# Fitting a nanobody to a PilZ domain

The surface this nanobody covers is made mostly of loops, with a few strand residues and the end of a helix alongside. It belongs to a PilZ domain-containing protein from Nitrospirota, and it offers aromatic rings, charged side chains and exposed backbone.

Target sequence: MKYPVSSSLRHKGKVLELDAAREVVTLMGINGEPIGSLSWDFVIDQILAYRKPPVQKEVRSEPRISLAFKVRYNTPEGQRFESRAGGIGGGGLFIESQAPLPVGTKLAMEFSLPEQPSEWLPAKGVVAWVCPKADQYTFSPGMGVRFSDINPDTRDRILKLVKMVQGTGRAA

Starting nanobody, numbered sequentially rather than by an antibody scheme: EVQLVESGGGLVQTGDSLRLSCAASGSNVNYWTMAWFRQAPGKQRELVARVAPDGETLYADFAKVRFTISRDTAKQTVYLQMSSLRPEDTAVYYCAVKEGFIPYWGQGTQVTVSS

A model of the two together, with the target as the first chain:
Amino acid sequence: MKYPVSSSLRHKGKVLELDAAREVVTLMGINGEPIGSLSWDFVIDQILAYRKPPVQKEVRSEPRISLAFKVRYNTPEGQRFESRAGGIGGGGLFIESQAPLPVGTKLAMEFSLPEQPSEWLPAKGVVAWVCPKADQYTFSPGMGVRFSDINPDTRDRILKLVKMVQGTGRAA
Amino acid sequence: EVQLVESGGGLVQTGDSLRLSCAASGSNVNYWTMAWFRQAPGKQRELVARVAPDGETLYADFAKVRFTISRDTAKQTVYLQMSSLRPEDTAVYYCAVKEGFIPYWGQGTQVTVSS
């Protein structure tokens, strides 16, 4: 189902396309080009977050950092990819790709953290959103991946790394 | 809060070169991604190039041959060397840095290329 944006001066002529079978919403530009896609789970989670005051009032509950990591990943169909990832936090990461996978794709991943670059840490995730062209938030094409299975010790190491990097940035 | 100050813009002729600079202060951005975007009148802001904390670069197609991004971590500064400038490069050029997915912007510097 396609739903044109008619009343917003900023976005008039763009279209929201809903795919109920895949549970995905796609934003289409005024020329019909796909701008990006979100899973319904991601959209619902964002809507629910708006109904609550932000945790810490001034901070996100799952902070992310730009420090890049290597990632290897496989789809259920057996396709294997290797790329750079960034935007990592306790809840997921951003995988840089000139050809991002569709929203909803399940991934088996392994990635390395800079504290031990020879160690490869397994995780599972789902493509939650796609950025087919670099924009003001990603600086790169790629896909956001939400962790669906990650060892709690690995998650704790990510959170410690995030805190360390954020502390360095606040040393002004 | 990080503050970004661009410099180096101006009026030049087709075929000229310019070097843009952007200095970051107020935060240590060495683990952040730094970038240049541009916005021509009536167009959306678009990535020109970005440089990751590990030094890896990414360029827009129009910039791959003629522009070079670099960073100096000691000075917390990102540069854009622009060569063989064309009237189509006329835009406000914005320095940007990001922590995760949160961008911070400079005020922009005008580049005008006369034919």

The nanobody's three binding loops share the work. CDR1 lies near target V165 and T168, CDR2 faces target R84 and E96, and CDR3 reaches target S66, F94 and W129. All three loops, helped by the framework, surround target F139.

Nothing here is measured in a lab: the structures are predictions, and each effect is judged by a model's assessment of the interface. Every design modifies the parent sequence, meaning the best one so far, and is compared with it.

## CDR1 and the target's loops

The first design is G26→V, at a CDR1 glycine with no lasting target contact. Predicted affinity decreases. The valine only grazes target G169, perhaps too little to repay the loss of glycine's flexibility.

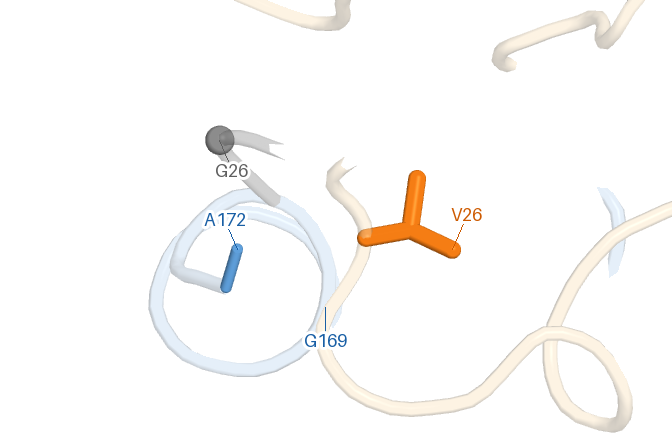
G26→V near target G169 and A172, with the old binder overlaid on the new pose: old side chain gray, new one orange, target residues blue. Throughout, dashed lines are the polar contacts of just the one model drawn; some don't hold up in repeat predictions, and the text doesn't count them.

In W32→N + K98→L, the CDR1 tryptophan brushes target S66, while the CDR3 lysine hydrogen-bonds to S66 and rests against target Y137, T138 and F139. The pair is predicted to impair binding. Leucine preserves the packing and the backbone hydrogen bond but loses the side-chain one. That loss, or removal of the bulky tryptophan, may outweigh a new salt bridge from binder E99 to target R170.

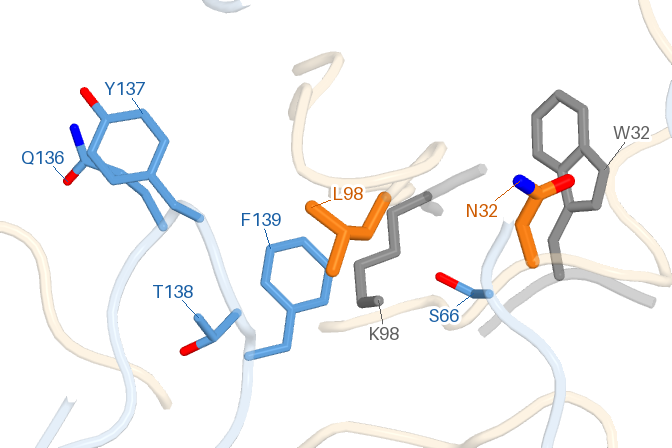
W32→N + K98→L beside target S66 and Q136 through F139.

## CDR2 and the patch around target R84

A52→L + L58→A changes two lightly engaged CDR2 residues: A52 skims target R84, and L58 skims target Q98 and F139 through P141. Predicted affinity rises, and this becomes the parent sequence. L52 settles against target A68, binder Y31 gains a backbone hydrogen bond with target L67, and binder R50 no longer sits close to the like-charged target R84. The larger side chain plausibly fills spare room, though either substitution could be responsible.

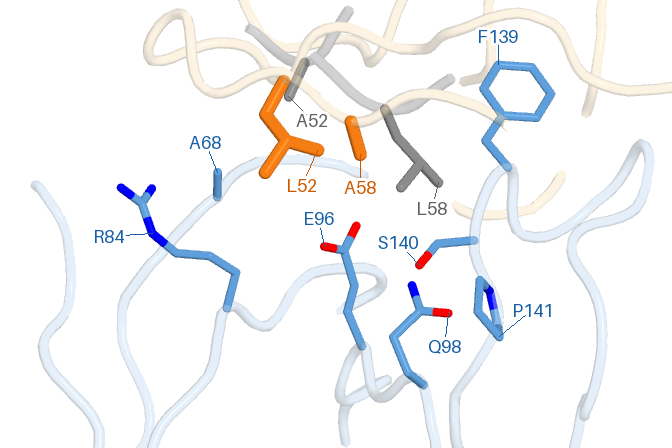
A52→L + L58→A with target A68, R84, Q98 and F139.

E56→D shortens a CDR2 acid that lies against target R84 and forms a salt bridge with it. Predicted affinity is essentially unchanged, so the parent sequence keeps E56. Aspartate makes both contacts too, suggesting that either length can reach the arginine.

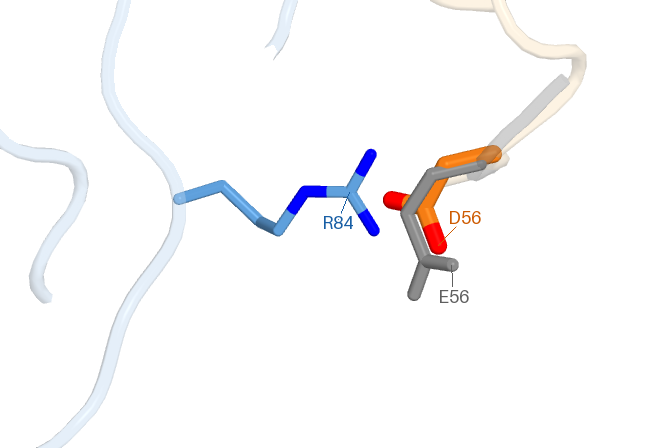
E56→D next to target R84.

Next is D54→K + E99→L. In CDR2, D54 contacts target A68 and pairs with R84; in CDR3, E99 lightly touches target R64, S66 and Q166. Predicted affinity falls sharply, and the model finds no reliable placement for the binder. A lysine facing an arginine is a likely problem, although the leucine may contribute.

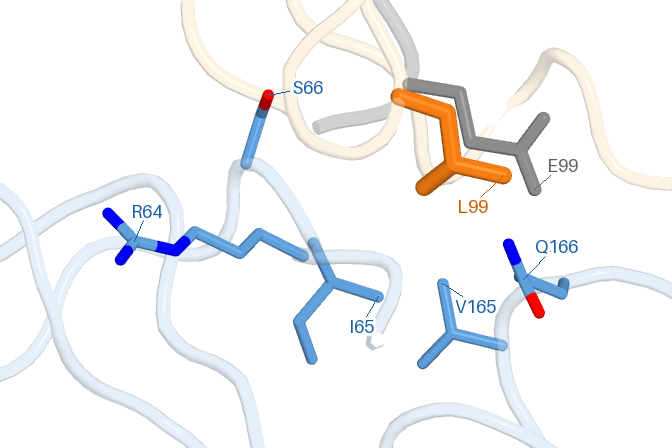
E99→L near target R64, S66 and Q166.

## CDR3 between target S66 and Y137

E99→D + P103→V shortens that same glutamate and replaces a CDR3 proline that leans on target Y137. This is predicted to destabilize the complex severely. The pose is too uncertain to read contacts from, but proline's rigid ring may help shape the loop.

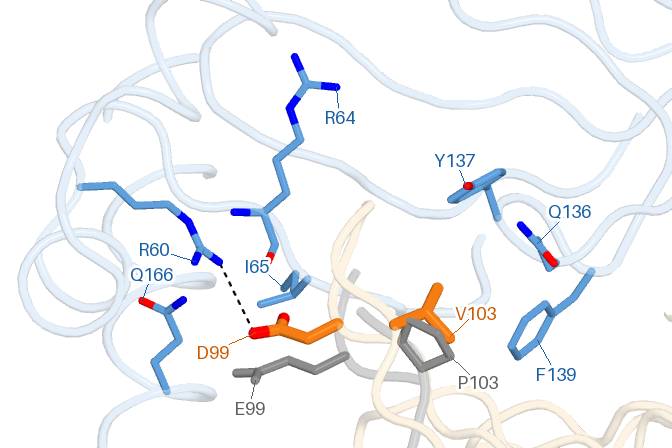
E99→D + P103→V with target R64, I65, Q136 and Y137.

D54→A + K98→P alters one partner of target R84, along with the lysine that spans target Y137 to F139 and bonds to S66 through its backbone. A large decrease in predicted affinity follows, with no dependable pose. Alanine cannot form a salt bridge and proline restricts the backbone, so both are suspects.

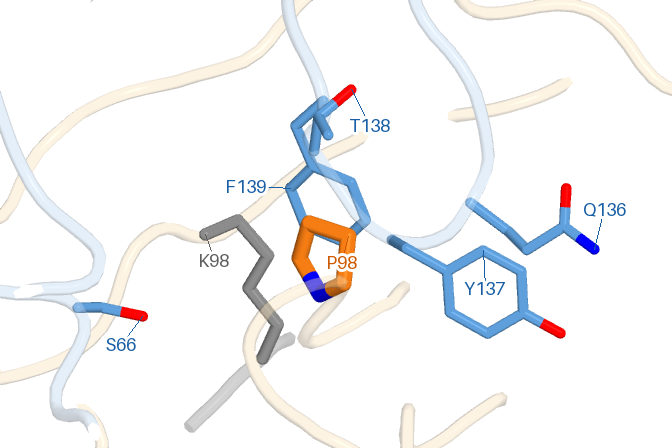
K98→P overlaid on the earlier pose, beside target S66 and Q136 through F139.

E99→D now comes alone, at the glutamate that grazes target R64, S66 and Q166. It is predicted to diminish binding. Aspartate brushes target R64, I65 and S66 instead, a small shift that does not explain the result. The steeper fall with P103→V included suggests that the proline matters.

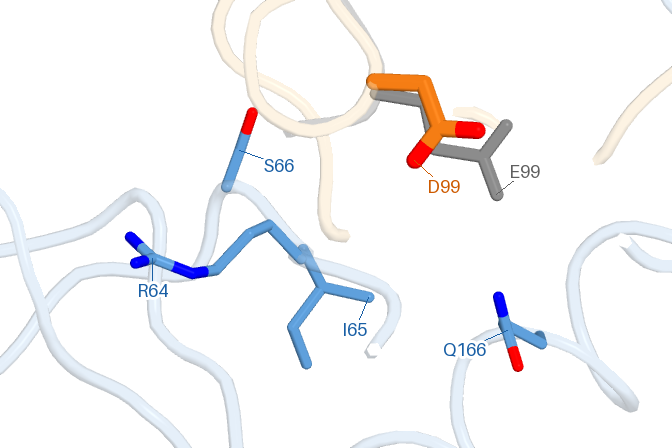
E99→D among target R64, I65, S66 and Q166.

D54→R + K98→R puts arginine in place of both the acid paired with target R84 and the lysine lying along target Y137 to F139. Predicted affinity drops steeply, leaving the binding geometry unresolved. Repulsion from R84 is plausible, and arginine's broad tip may also fit poorly at binder position 98.

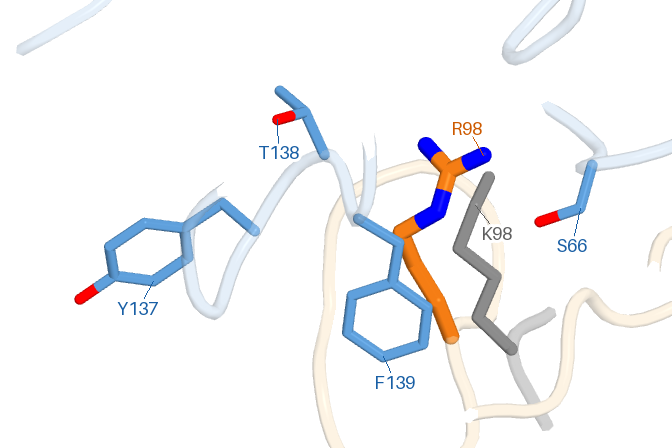
K98→R with target S66, Y137, T138 and F139.

## Around target S66, L67 and F139

T33→H + E56→D combines a change to a CDR1 threonine resting on target F139 with the shortening of the acid paired with target R84. The design is predicted to improve binding, and both substitutions enter the parent sequence. H33 keeps the F139 contact, adds one with target S66 and hydrogen-bonds to the backbone of target L67. D56 holds its salt bridge, though near the like-charged target E96. Since E56→D alone is neutral, histidine's longer reach probably supplies the gain.

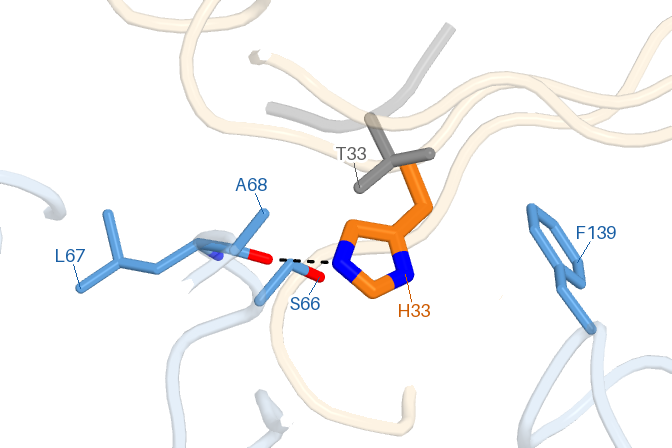
T33→H beside target S66, L67, A68 and F139.

E99→S + G100→L changes neighbors in CDR3. In this parent sequence, E99 forms a salt bridge with target R170, and the G100 backbone bonds to target S66. The combination is predicted to impair binding greatly, and no trustworthy pose emerges. Serine gives up the charge, and leucine may crowd a spot where glycine lets the backbone approach closely.

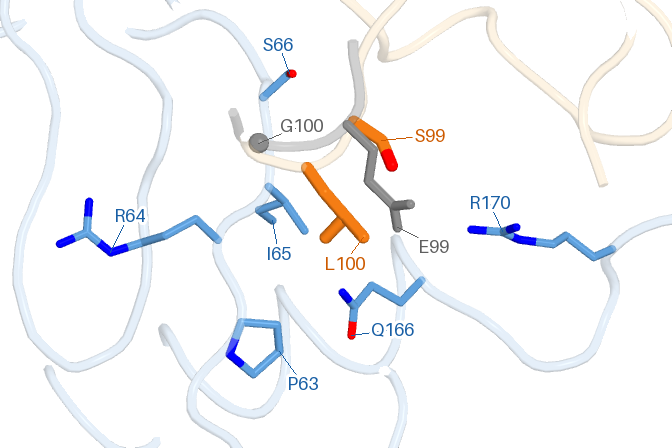
E99→S + G100→L overlaid on the earlier pose, near target R64, S66 and R170.

In S27→Y + A96→W, the CDR1 serine hydrogen-bonds to the backbone of target G169 and R170, while the CDR3 alanine sits against target F139. Predicted affinity plunges, and the model cannot settle on a pose. Tryptophan may be too large for the already surrounded F139, but its effect cannot be separated from the tyrosine's.

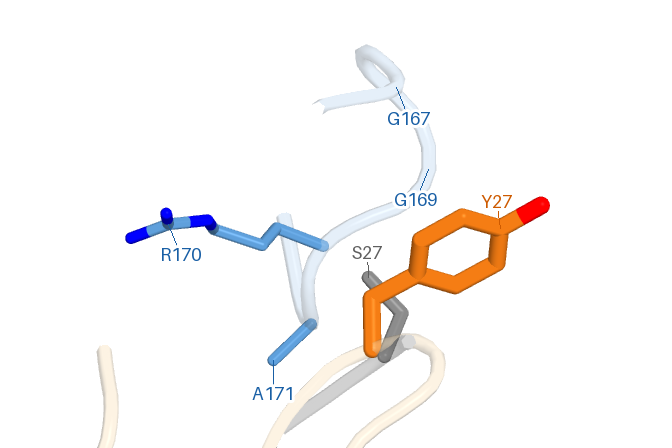
S27→Y overlaid on the earlier pose, near target G169 and R170.

H33→G + F101→I replaces the histidine linking target S66, L67 and F139, plus a CDR3 phenylalanine nestled among target R64, G87, F94 and W129. The complex is predicted to be strongly destabilized, with its arrangement uncertain. Removing both rings probably strips packing from two patches at once.

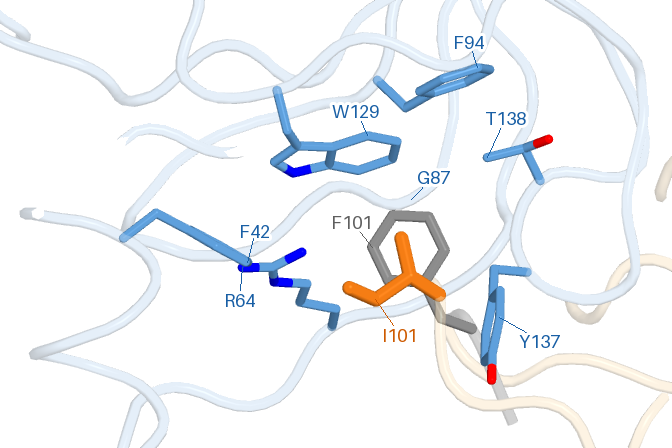
F101→I with target R64, G87, F94 and W129.

## CDR3 beside target I65 and R170

E99→D is applied to the current parent sequence, where the glutamate pairs with target R170. Predicted affinity increases, and D99 is carried forward. The contacts offer no clear reason: aspartate merely skims target R64, I65 and S66, the salt bridge disappears, and binder N28 loses a hydrogen bond to target V165. The same substitution is unfavorable without H33 and D56, so its effect appears to depend on the surrounding sequence.

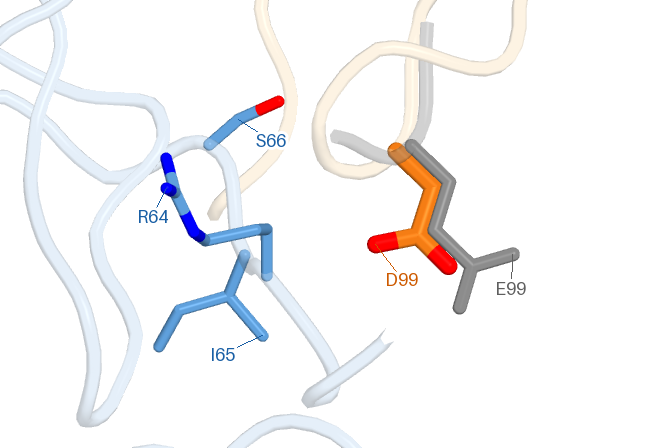
E99→D near target R64, I65 and S66, with the old binder overlaid on the new pose.

D54→G + D99→F removes two acids, one paired with target R84 and one loosely touching target R64 to S66. Here predicted affinity falls. F99 packs against target I65, V165 and Q166, but G54 makes no stable contact. The added packing may not cover the cost of the lost salt bridge.

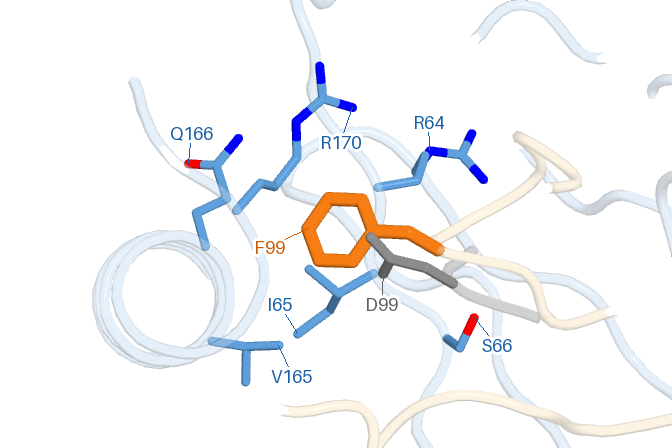
D99→F beside target I65, V165 and Q166.

G26→S + G100→L adds side chains to two glycines, the first grazing target R170 and the second bonded through its backbone to target S66. This is predicted to diminish binding drastically, and the pose is unreliable. Both designs containing L100 fare this way, which points to crowding there, although neither tests it alone.

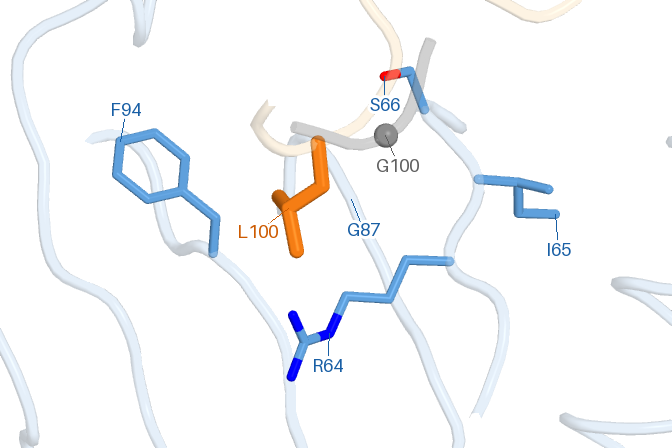
G100→L with target R64, S66, G87 and F94.

## The target's aromatic patches

H33→T restores the starting residue in place of the histidine that contacts target S66, L67 and F139. Predicted affinity decreases sharply. Threonine retains only the F139 contact, and binder F37 loses its packing against target Q136. This single substitution isolates the value of histidine, which likely comes from bridging two target loops.

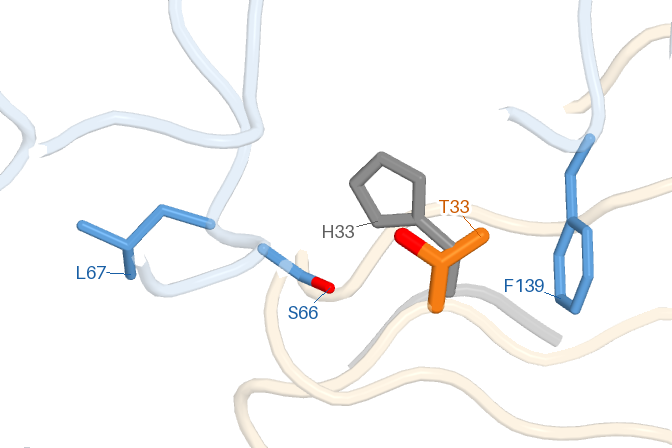
H33→T beside target S66, L67 and F139.

S27→E + F101→Y changes a CDR1 serine that now has no persistent contact and the ring held among target R64, G87, F94 and W129. The pair is predicted to destabilize the complex. E27 only brushes target G169 and R170, while Y101 keeps the other contacts but loses G87. The added hydroxyl may suit this pocket poorly, though the glutamate could share the blame.

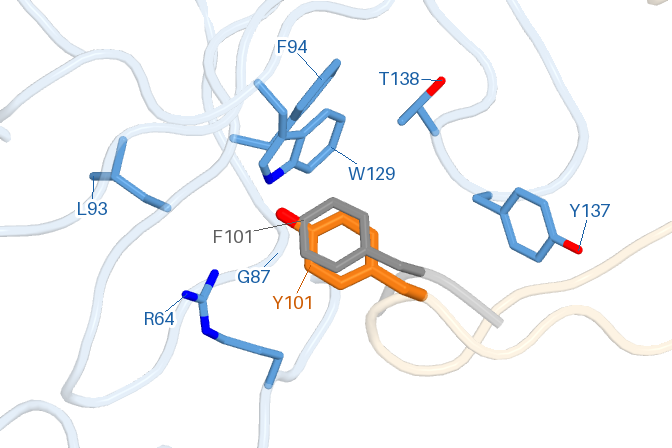
F101→Y among target R64, G87, F94 and W129.

## The whole interface

The best design carries T33→H + A52→L + E56→D + L58→A + E99→D. Its predicted affinity is far higher than the starting nanobody's, and its interface is modelled with confidence.

Final sequence: EVQLVESGGGLVQTGDSLRLSCAASGSNVNYWHMAWFRQAPGKQRELVARVLPDGDTAYADFAKVRFTISRDTAKQTVYLQMSSLRPEDTAVYYCAVKDGFIPYWGQGTQVTVSS

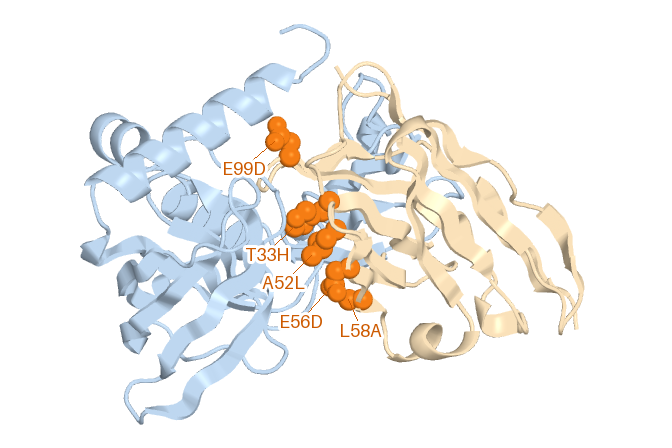
The final complex, with the target pale blue, the binder pale orange and side chains that differ from the start as orange spheres.

The predictions favor a binder that encloses target F139 while hydrogen-bonding to target S66 and L67. Histidine at binder position 33 does both and has the clearest support. Binder Y31, K98 and G100 add backbone hydrogen bonds, F101 sits against target F94 and W129, and binder F37, P103 and W105 cover the loop around target Q136.

In CDR2, the predictions favor acids at 54 and 56 facing target R84, and leucine at 52 against target A68, together with alanine at 58. At binder position 99, aspartate beats glutamate only with H33 and D56 present.

They argue against threonine at 33 and, less firmly because these substitutions come in pairs, against removing or reversing the charge at 54, adding bulk at 96 or 100, and replacing binder K98, F101 or P103.